# Designing an antibody against 4a-hydroxytetrahydrobiopterin dehydratase

The target is 4a-hydroxytetrahydrobiopterin dehydratase from Pseudomonadota, possibly a single domain of the protein. The site is mostly helical, with neighboring strand and loop residues.

Target sequence: MNDDFQGWERRDKPPTLFRRFAFAQYAQTRAFLDALSALSEEIQRHPQNINFGTTYVNITIGAVDDTALSAEDEQFAGRIAALAERGE

Starting antibody Fv: VH: EVQLEQSGAELMKPGASVKISCKATGYTITKYFMEWIKQRPGHSLEWIGEIFPRFGHIYYNEKVKGKVTFTADASSNTAYMQLSSLTSEDSAVYYCARSKEGFDYWGQGTTLTVSS VL: DIELTQSPATLSVTPGDSVSLSCRASQSVGKYLHWYQQKSHESPRLLIKYASTLESGIPSRFSGSGSGTDFTLSINSVETEDFGVYFCQQALYPPLTFGGGTKLDIK

The two are predicted to dock like this:
Amino acid sequence: MNDDFQGWERRDKPPTLFRRFAFAQYAQTRAFLDALSALSEEIQRHPQNINFGTTYVNITIGAVDDTALSAEDEQFAGRIAALAERGE
Amino acid sequence: EVQLEQSGAELMKPGASVKISCKATGYTITKYFMEWIKQRPGHSLEWIGEIFPRFGHIYYNEKVKGKVTFTADASSNTAYMQLSSLTSEDSAVYYCARSKEGFDYWGQGTTLTVSS
Amino acid sequence: DIELTQSPATLSVTPGDSVSLSCRASQSVGKYLHWYQQKSHESPRLLIKYASTLESGIPSRFSGSGSGTDFTLSINSVETEDFGVYFCQQALYPPLTFGGGTKLDIK
Repeated sequence: MNDDFQGWERRDKPPTLFRRFAFAQYAQTRAFLDALSALSEEIQRHPQNINFGTTYVNITIGAVDDTALSAEDEQFAGRIAALAERGE
Repeated sequence: EVQLEQSGAELMKPGASVKISCKATGYTITKYFMEWIKQRPGHSLEWIGEIFPRFGHIYYNEKVKGKVTFTADASSNTAYMQLSSLTSEDSAVYYCARSKEGFDYWGQGTTLTVSS
Repeated sequence: DIELTQSPATLSVTPGDSVSLSCRASQSVGKYLHWYQQKSHESPRLLIKYASTLESGIPSRFSGSGSGTDFTLSINSVETEDFGVYFCQQALYPPLTFGGGTKLDIK
């Protein structure tokens, strides 16, 4: 079931949020990754998975098992999206 | 304090391989980009490429593809650059540098000499 | 590749002079331009990030300006410890590239 949550794709097996972020230039992708690393350290939460190229970042939030998405997972997704909007 | 300590000078024969280490103290290398830079005598700085170990990112300058391999070991907090098939053109000082907003911390450099 | 051209190649000054070093990019790099100082027998040191932001611990006599293709590093009242080579570096798009350097000599 593909429900959008603040621009994130909700997935069910396992319960996760997925989003692809696109950037005009490498420098913005770089700045986003640096900010994401800092945010993850600040709040002690990390994406379950992340991959990227020169102009995009794909992020998965949630557990690797069937643990349900928490309010903290959704708040994390919201904060990540805010980093990308500041860099756009 | 953040410090990057590189392995010592190397004297190598053409065709050999060498592995240069860059050990970090004061921060965790997996959480930042690490850059590698070459400086030949009388030349400017040349970017070799970068690694971001947390995210599995490696980007090589096209000019060095097939010559260079980056790795990182989280348990020893050390990054590595391997150079293969050495020629006299590889003789240079090699730097590692942490990258955040610019290259804010640099290793002391490793001098590589490839004898003819 | 984005080429960075620095001028002059060498600049000789008397302590107390104010100077400007030029860096020109072959295409726009926006503000993604950093400046480094390399003294004899030392690693480069970051001075200015994003064209104009002074790195922590760098004396306020250093400043940077410009955007797009034309950038300037300024040193107000040069001191004897300022001699060395200055490099600009673009961070907009890989490969990341450096200028050829400007050597600052004390008369």

Residues are numbered sequentially along each chain, not by an antibody convention. All structures and binding effects here are computed, and none has been tested experimentally. Each variant makes one substitution in the parent, the best design so far.

## Variant 1

Problem: Heavy Phe33, in CDR-H1, rests against target Arg30 and Leu33. What does changing phenylalanine 33 to tryptophan mean for predicted binding?

Solution: Decline. The predicted loss is large, and the variant cannot be placed reliably on the target. The larger indole probably crowds a space that suits a phenyl ring.

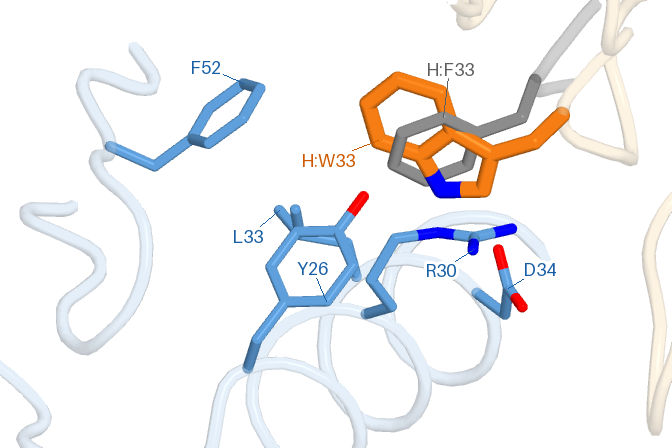
Heavy phenylalanine 33 (gray) to tryptophan (orange), with target Tyr26, Arg30, Leu33, Asp34 and Phe52 in blue. Only one of the repeated predictions is pictured each time, with dashes for its possible hydrogen bonds; the description keeps to bonds found in a majority of the models.

## Variant 2

Problem: Heavy Glu50, in CDR-H2, forms a salt bridge with target Arg30 and a hydrogen bond with target Tyr26. Would you keep or drop glutamate 50 to glutamine?

Solution: Drop it; predicted binding suffers badly. No dependable binding mode emerges. Glutamine has similar size but no charge, which suggests that pairing with the arginine matters greatly.

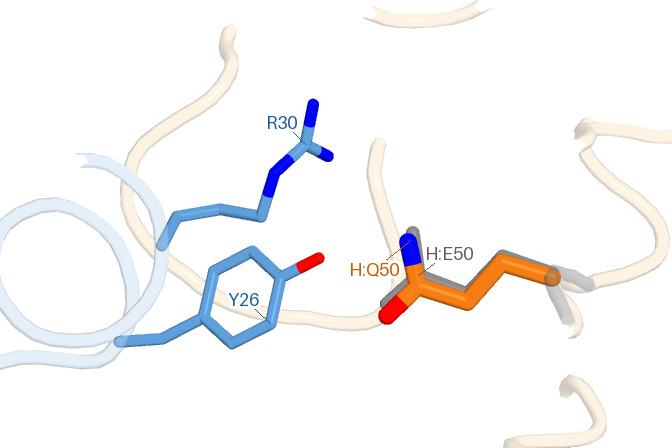
Heavy glutamate 50 to glutamine, overlaid on the parent's pose, with target Tyr26 and Arg30.

## Variant 3

Problem: Consider heavy phenylalanine 33 to lysine, replacing the ring that meets target Arg30 and Leu33. Is it worth making?

Solution: Probably not; binding is predicted to fall sharply. The variant's placement is uncertain, but lysine likely sacrifices flat nonpolar packing and brings a positive charge near the arginine.

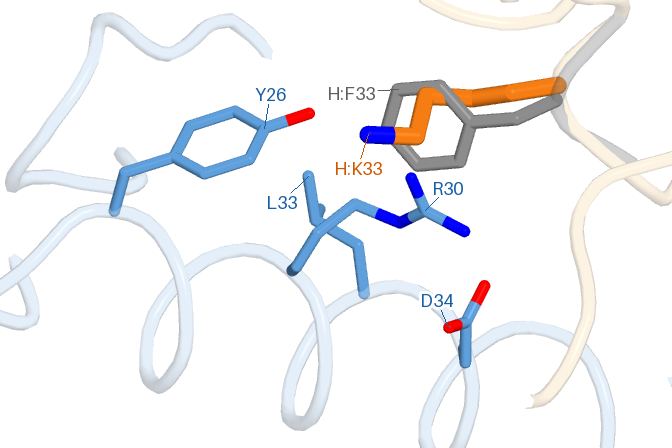
Heavy phenylalanine 33 to lysine, overlaid on the parent's pose, with target Tyr26, Arg30, Leu33 and Asp34.

## Variant 4

Problem: Light Leu92, in CDR-L3, touches target Gln25 and shares a backbone hydrogen bond with target Ala27. What is the predicted binding effect of leucine 92 to glutamine?

Solution: None. The parent stays. Glutamine still meets target Gln25 but loses the backbone bond. New packing, of heavy Glu50 against target Tyr26 and light Tyr93 against target Gln25, may compensate.

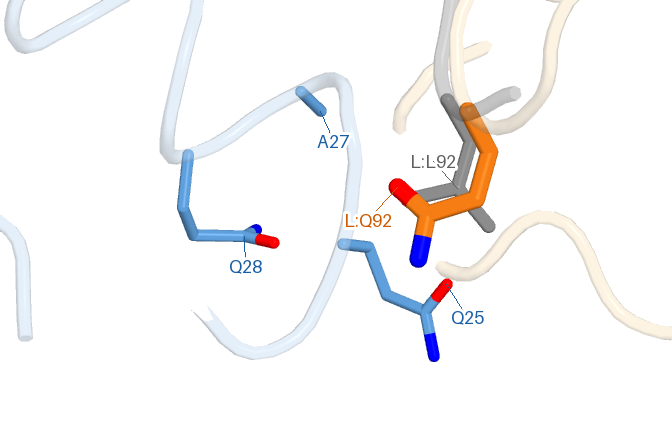
Light leucine 92 to glutamine, with target Gln25, Ala27 and Gln28.

## Variant 5

Problem: Light Tyr32, in CDR-L1, lies against target Ala27. Would you keep or drop tyrosine 32 to arginine?

Solution: Drop it; modeled binding suffers. Arginine still reaches the alanine, so the contacts alone do not explain the loss. A flexible, charged chain may cover a methyl group less well than a ring does.

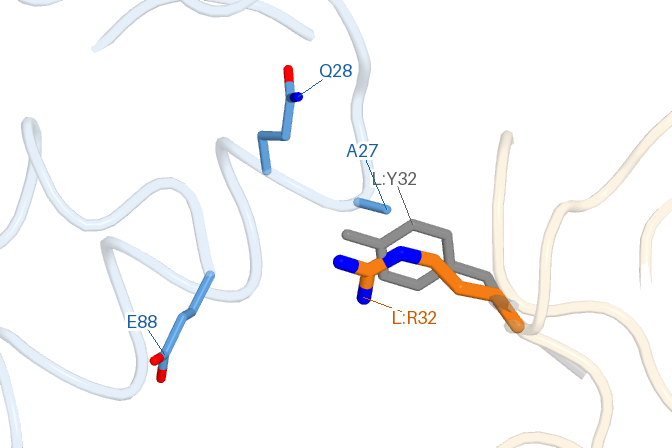
Light tyrosine 32 to arginine, with target Ala27, Gln28 and Glu88.

## Variant 6

Problem: Heavy Phe52, in CDR-H2, sits against Ser37 on the target helix. Is phenylalanine 52 to arginine worthwhile?

Solution: Probably not; weaker binding is predicted. The modeled complex is too uncertain to assign new contacts. Partly burying a charge where a nonpolar ring meets the helix may be costly.

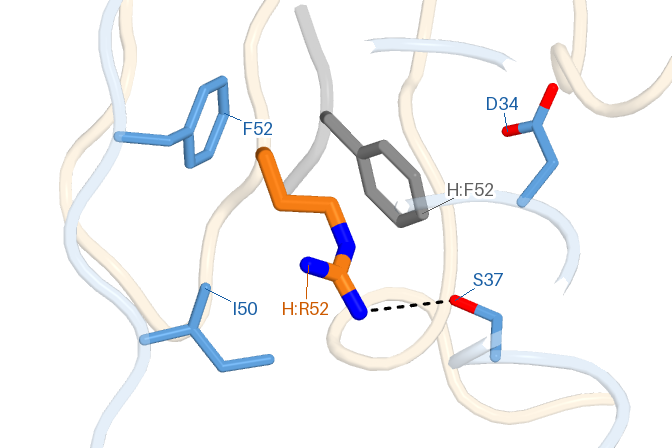
Heavy phenylalanine 52 to arginine, with the target's Asp34, Ser37, Ile50 and Phe52.

## Variant 7

Problem: Light Ala91, in CDR-L3, only grazes target Tyr26 and Ala27. Give a verdict on the predicted binding consequence of alanine 91 to glycine.

Solution: None. Alanine is retained. Glycine makes the same faint contacts, so the methyl group seems to contribute little. Heavy Ser99 loses its backbone hydrogen bond to target Arg30, without evident cost.

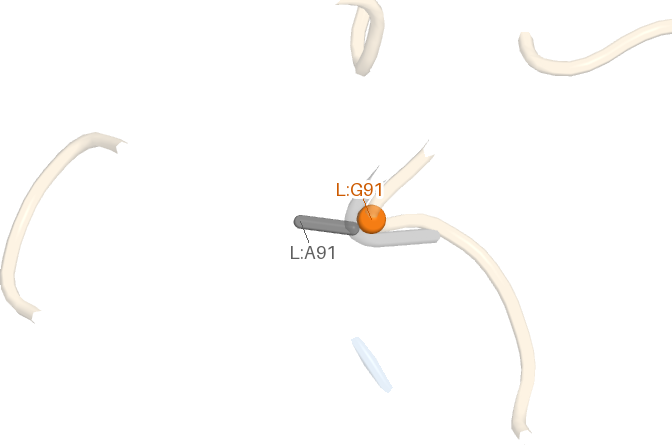
Light alanine 91 to glycine, with no target residue close enough to draw.

## Variant 8

Problem: Light Leu92 contacts target Gln25 and bonds backbone to backbone with target Ala27. Would you keep or drop leucine 92 to tryptophan?

Solution: Drop it; binding is expected to weaken. Tryptophan still touches target Gln25 and light Tyr93 gains contact with target Thr54, but the backbone bond disappears. Glutamine loses that bond without penalty, so the indole's bulk is the likelier cause.

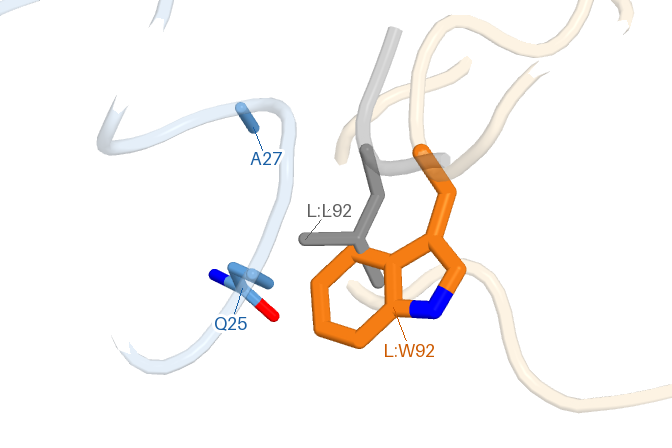
Light leucine 92 to tryptophan, with target Gln25 and Ala27.

## Variant 9

Problem: Heavy His57, in CDR-H2, leans on Phe52 in a target strand. Is histidine 57 to valine worth making?

Solution: Probably, yes. A large gain in binding is predicted, and this variant becomes the parent. Valine touches both target Leu33 and target Phe52. Its neighbors adjust: heavy Tyr59 now meets target Tyr26 and Phe52, and heavy Phe52 reaches target Asp34, while heavy Phe55 leaves target Phe52. A compact, nonpolar side chain probably suits this hydrophobic patch better than a polar imidazole and lets the loop settle more snugly.

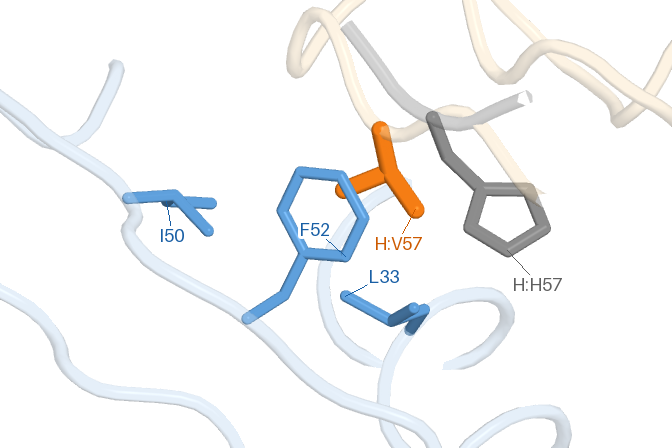
Heavy histidine 57 to valine, with target Leu33, Ile50 and Phe52.

## Variant 10

Problem: Heavy Thr30, in CDR-H1, just brushes target Ser37. What effect on binding is expected from threonine 30 to lysine?

Solution: None. The parent is unchanged. Lysine skims target Ser37 and Glu41 without forming a salt bridge. It probably remains largely in solvent, where a nearby opposite charge offers little.

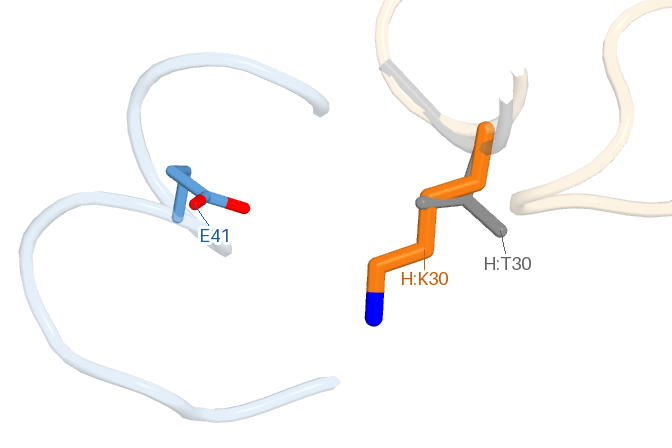
Heavy threonine 30 to lysine, with target Glu41.

## Variant 11

Problem: Heavy Phe55, in CDR-H2, nestles among target Leu33, Leu36, Ser37 and Ile50. Would you keep or drop phenylalanine 55 to leucine?

Solution: Drop it; predicted binding suffers greatly. Leucine touches the same residues, but heavy Phe52 loses contact with target Leu33 and Asp34, and heavy Lys31 loses its backbone hydrogen bond to target Ser37. Heavy Phe33 does gain contact with target Asp34. The full ring at position 55 probably fills the patch better and supports its neighbors.

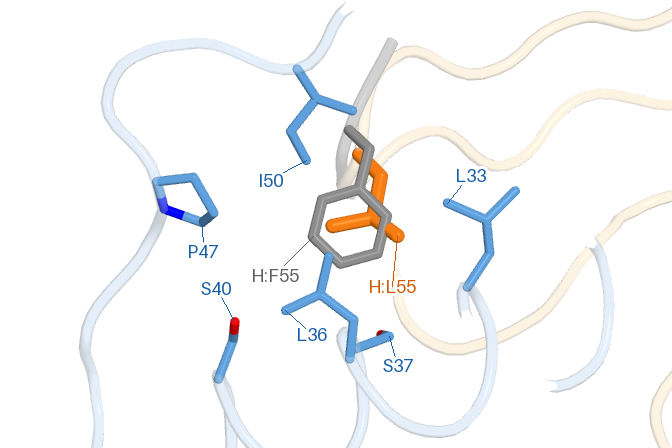
Heavy phenylalanine 55 to leucine, with target Leu33, Leu36, Ser37, Ser40, Pro47 and Ile50.

## Variant 12

Problem: In this parent, heavy Lys100 of CDR-H3 has only marginal contact with target Arg30 and Asp34. Is lysine 100 to arginine worth it?

Solution: Probably not; binding is predicted to fall. Arginine presses against target Asp34, while heavy Phe52 loses that contact and heavy Arg54 loses its hydrogen bond and packing with target Ser37. The larger group may nudge CDR-H2 away from the helix.

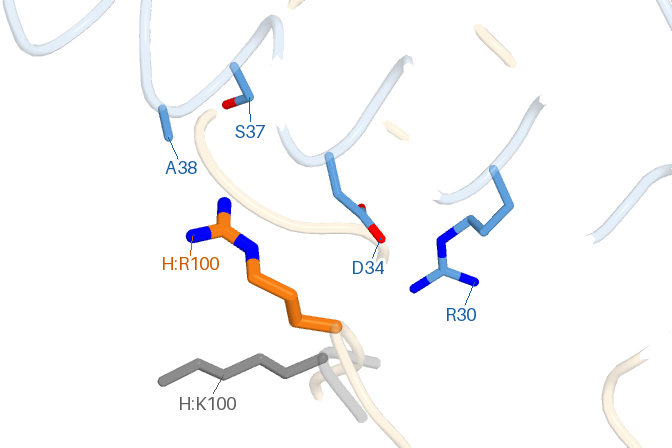
Heavy lysine 100 to arginine, with target Arg30, Asp34, Ser37 and Ala38.

## Variant 13

Problem: Heavy Gly56, in CDR-H2, scarcely reaches target Phe52. Describe the predicted binding consequence of glycine 56 to aspartate.

Solution: None. Glycine stays. Aspartate's contact with target Phe52 is just as faint, and its carboxylate probably faces solvent.

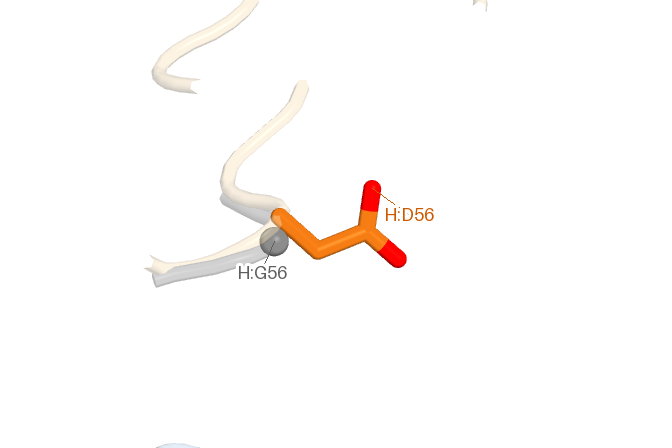
Heavy glycine 56 to aspartate, with no target residue near enough to show.

## Variant 14

Problem: Light Tyr32 rests on target Ala27. Would you keep or drop tyrosine 32 to phenylalanine?

Solution: Either way; predicted binding hardly shifts, and the parent keeps tyrosine. Phenylalanine preserves the contact with the alanine. Together with the arginine variant, this suggests that the ring matters more than the hydroxyl.

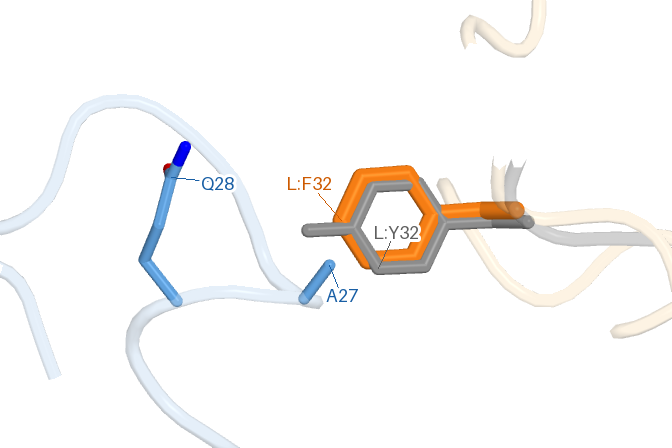
Light tyrosine 32 to phenylalanine, with target Ala27 and Gln28.

## Variant 15

Problem: Heavy Ile58, in CDR-H2, makes glancing contact with target Phe52. Is isoleucine 58 to leucine worthwhile?

Solution: Probably not; a loss in binding is predicted. Leucine is equally peripheral, but heavy Val57 separates from target Leu33, heavy Tyr59 separates from target Tyr26, and heavy Arg54 loses a hydrogen bond to target His46. Isoleucine's branching near the backbone may help hold the loop in shape.

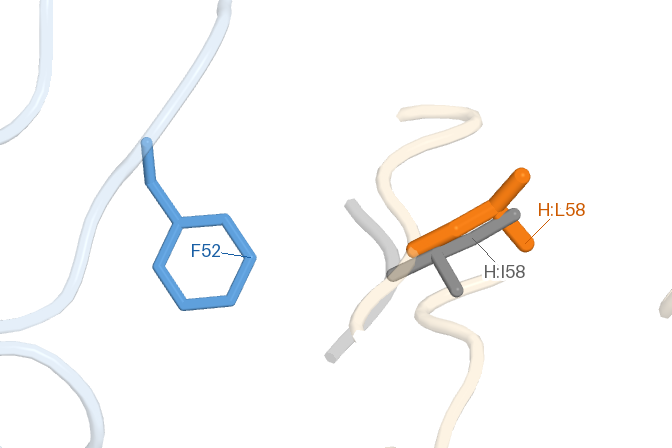
Heavy isoleucine 58 to leucine, with target Phe52.

## Variant 16

Problem: Light Pro94, in CDR-L3, sits against target Tyr26 and Thr54. What does proline 94 to leucine mean for predicted binding?

Solution: Improvement. This variant becomes the parent. Leucine keeps the same partners, and light Tyr93 gains contact with target Gln25. The longer nonpolar side chain may fit more closely, or removing proline's backbone constraint may let the loop adjust.

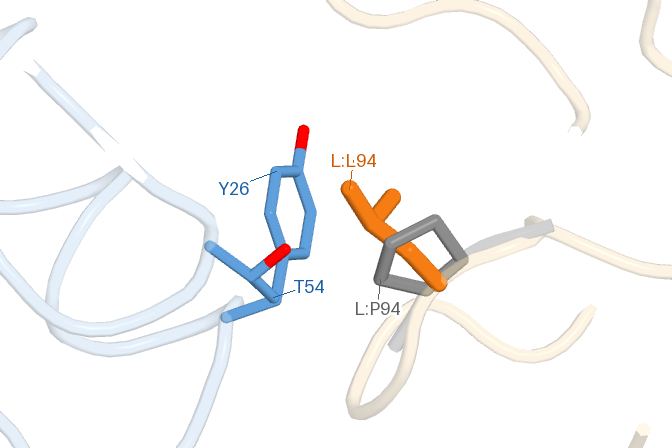
Light proline 94 to leucine, with target Tyr26 and Thr54.

## The resulting design

The best design carries heavy histidine 57 to valine and light proline 94 to leucine. It is predicted to bind far better than the starting antibody, and its interface is modeled with confidence.

Final sequence: VH: EVQLEQSGAELMKPGASVKISCKATGYTITKYFMEWIKQRPGHSLEWIGEIFPRFGVIYYNEKVKGKVTFTADASSNTAYMQLSSLTSEDSAVYYCARSKEGFDYWGQGTTLTVSS VL: DIELTQSPATLSVTPGDSVSLSCRASQSVGKYLHWYQQKSHESPRLLIKYASTLESGIPSRFSGSGSGTDFTLSINSVETEDFGVYFCQQALYLPLTFGGGTKLDIK

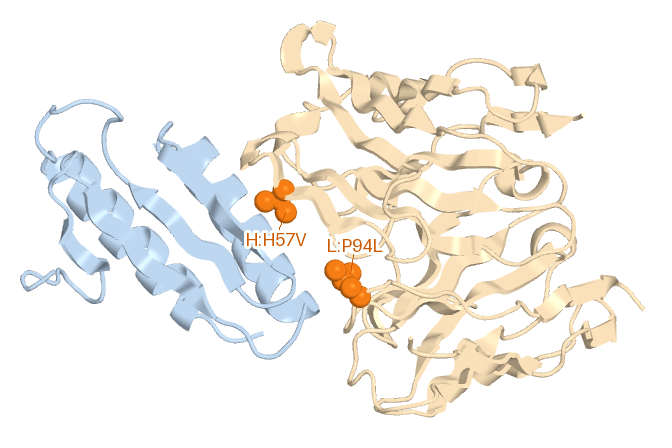
The whole final complex, with the target pale blue, the antibody pale orange, and heavy Val57 and light Leu94 as orange spheres.

## What this target wants from a binder

The predictions favor negative charge around target Arg30, supplied by heavy Glu50 and Glu35, with heavy Phe33 alongside and hydrogen bonds from CDR-H3. Farther along the helix, heavy Arg54 pairs with target Glu41. The roles of heavy Glu35 and Arg54 rest on modeled contacts alone.

For the hydrophobic patch of target Leu33, Leu36, Ile50 and Phe52, they favor phenylalanines at heavy 52 and 55 and a compact valine at heavy 57, apparently supported by heavy Ile58. On the light chain, they favor leucine at 94 against target Tyr26 and an aromatic ring at 32 against target Ala27.

They argue against neutralizing heavy Glu50, replacing interface rings with positive side chains, shrinking heavy Phe55, or adding bulk at heavy 33, heavy 100 or light 92. The substitutions tried at the fringe, at heavy 30, heavy 56 and light 91, leave predicted binding about the same.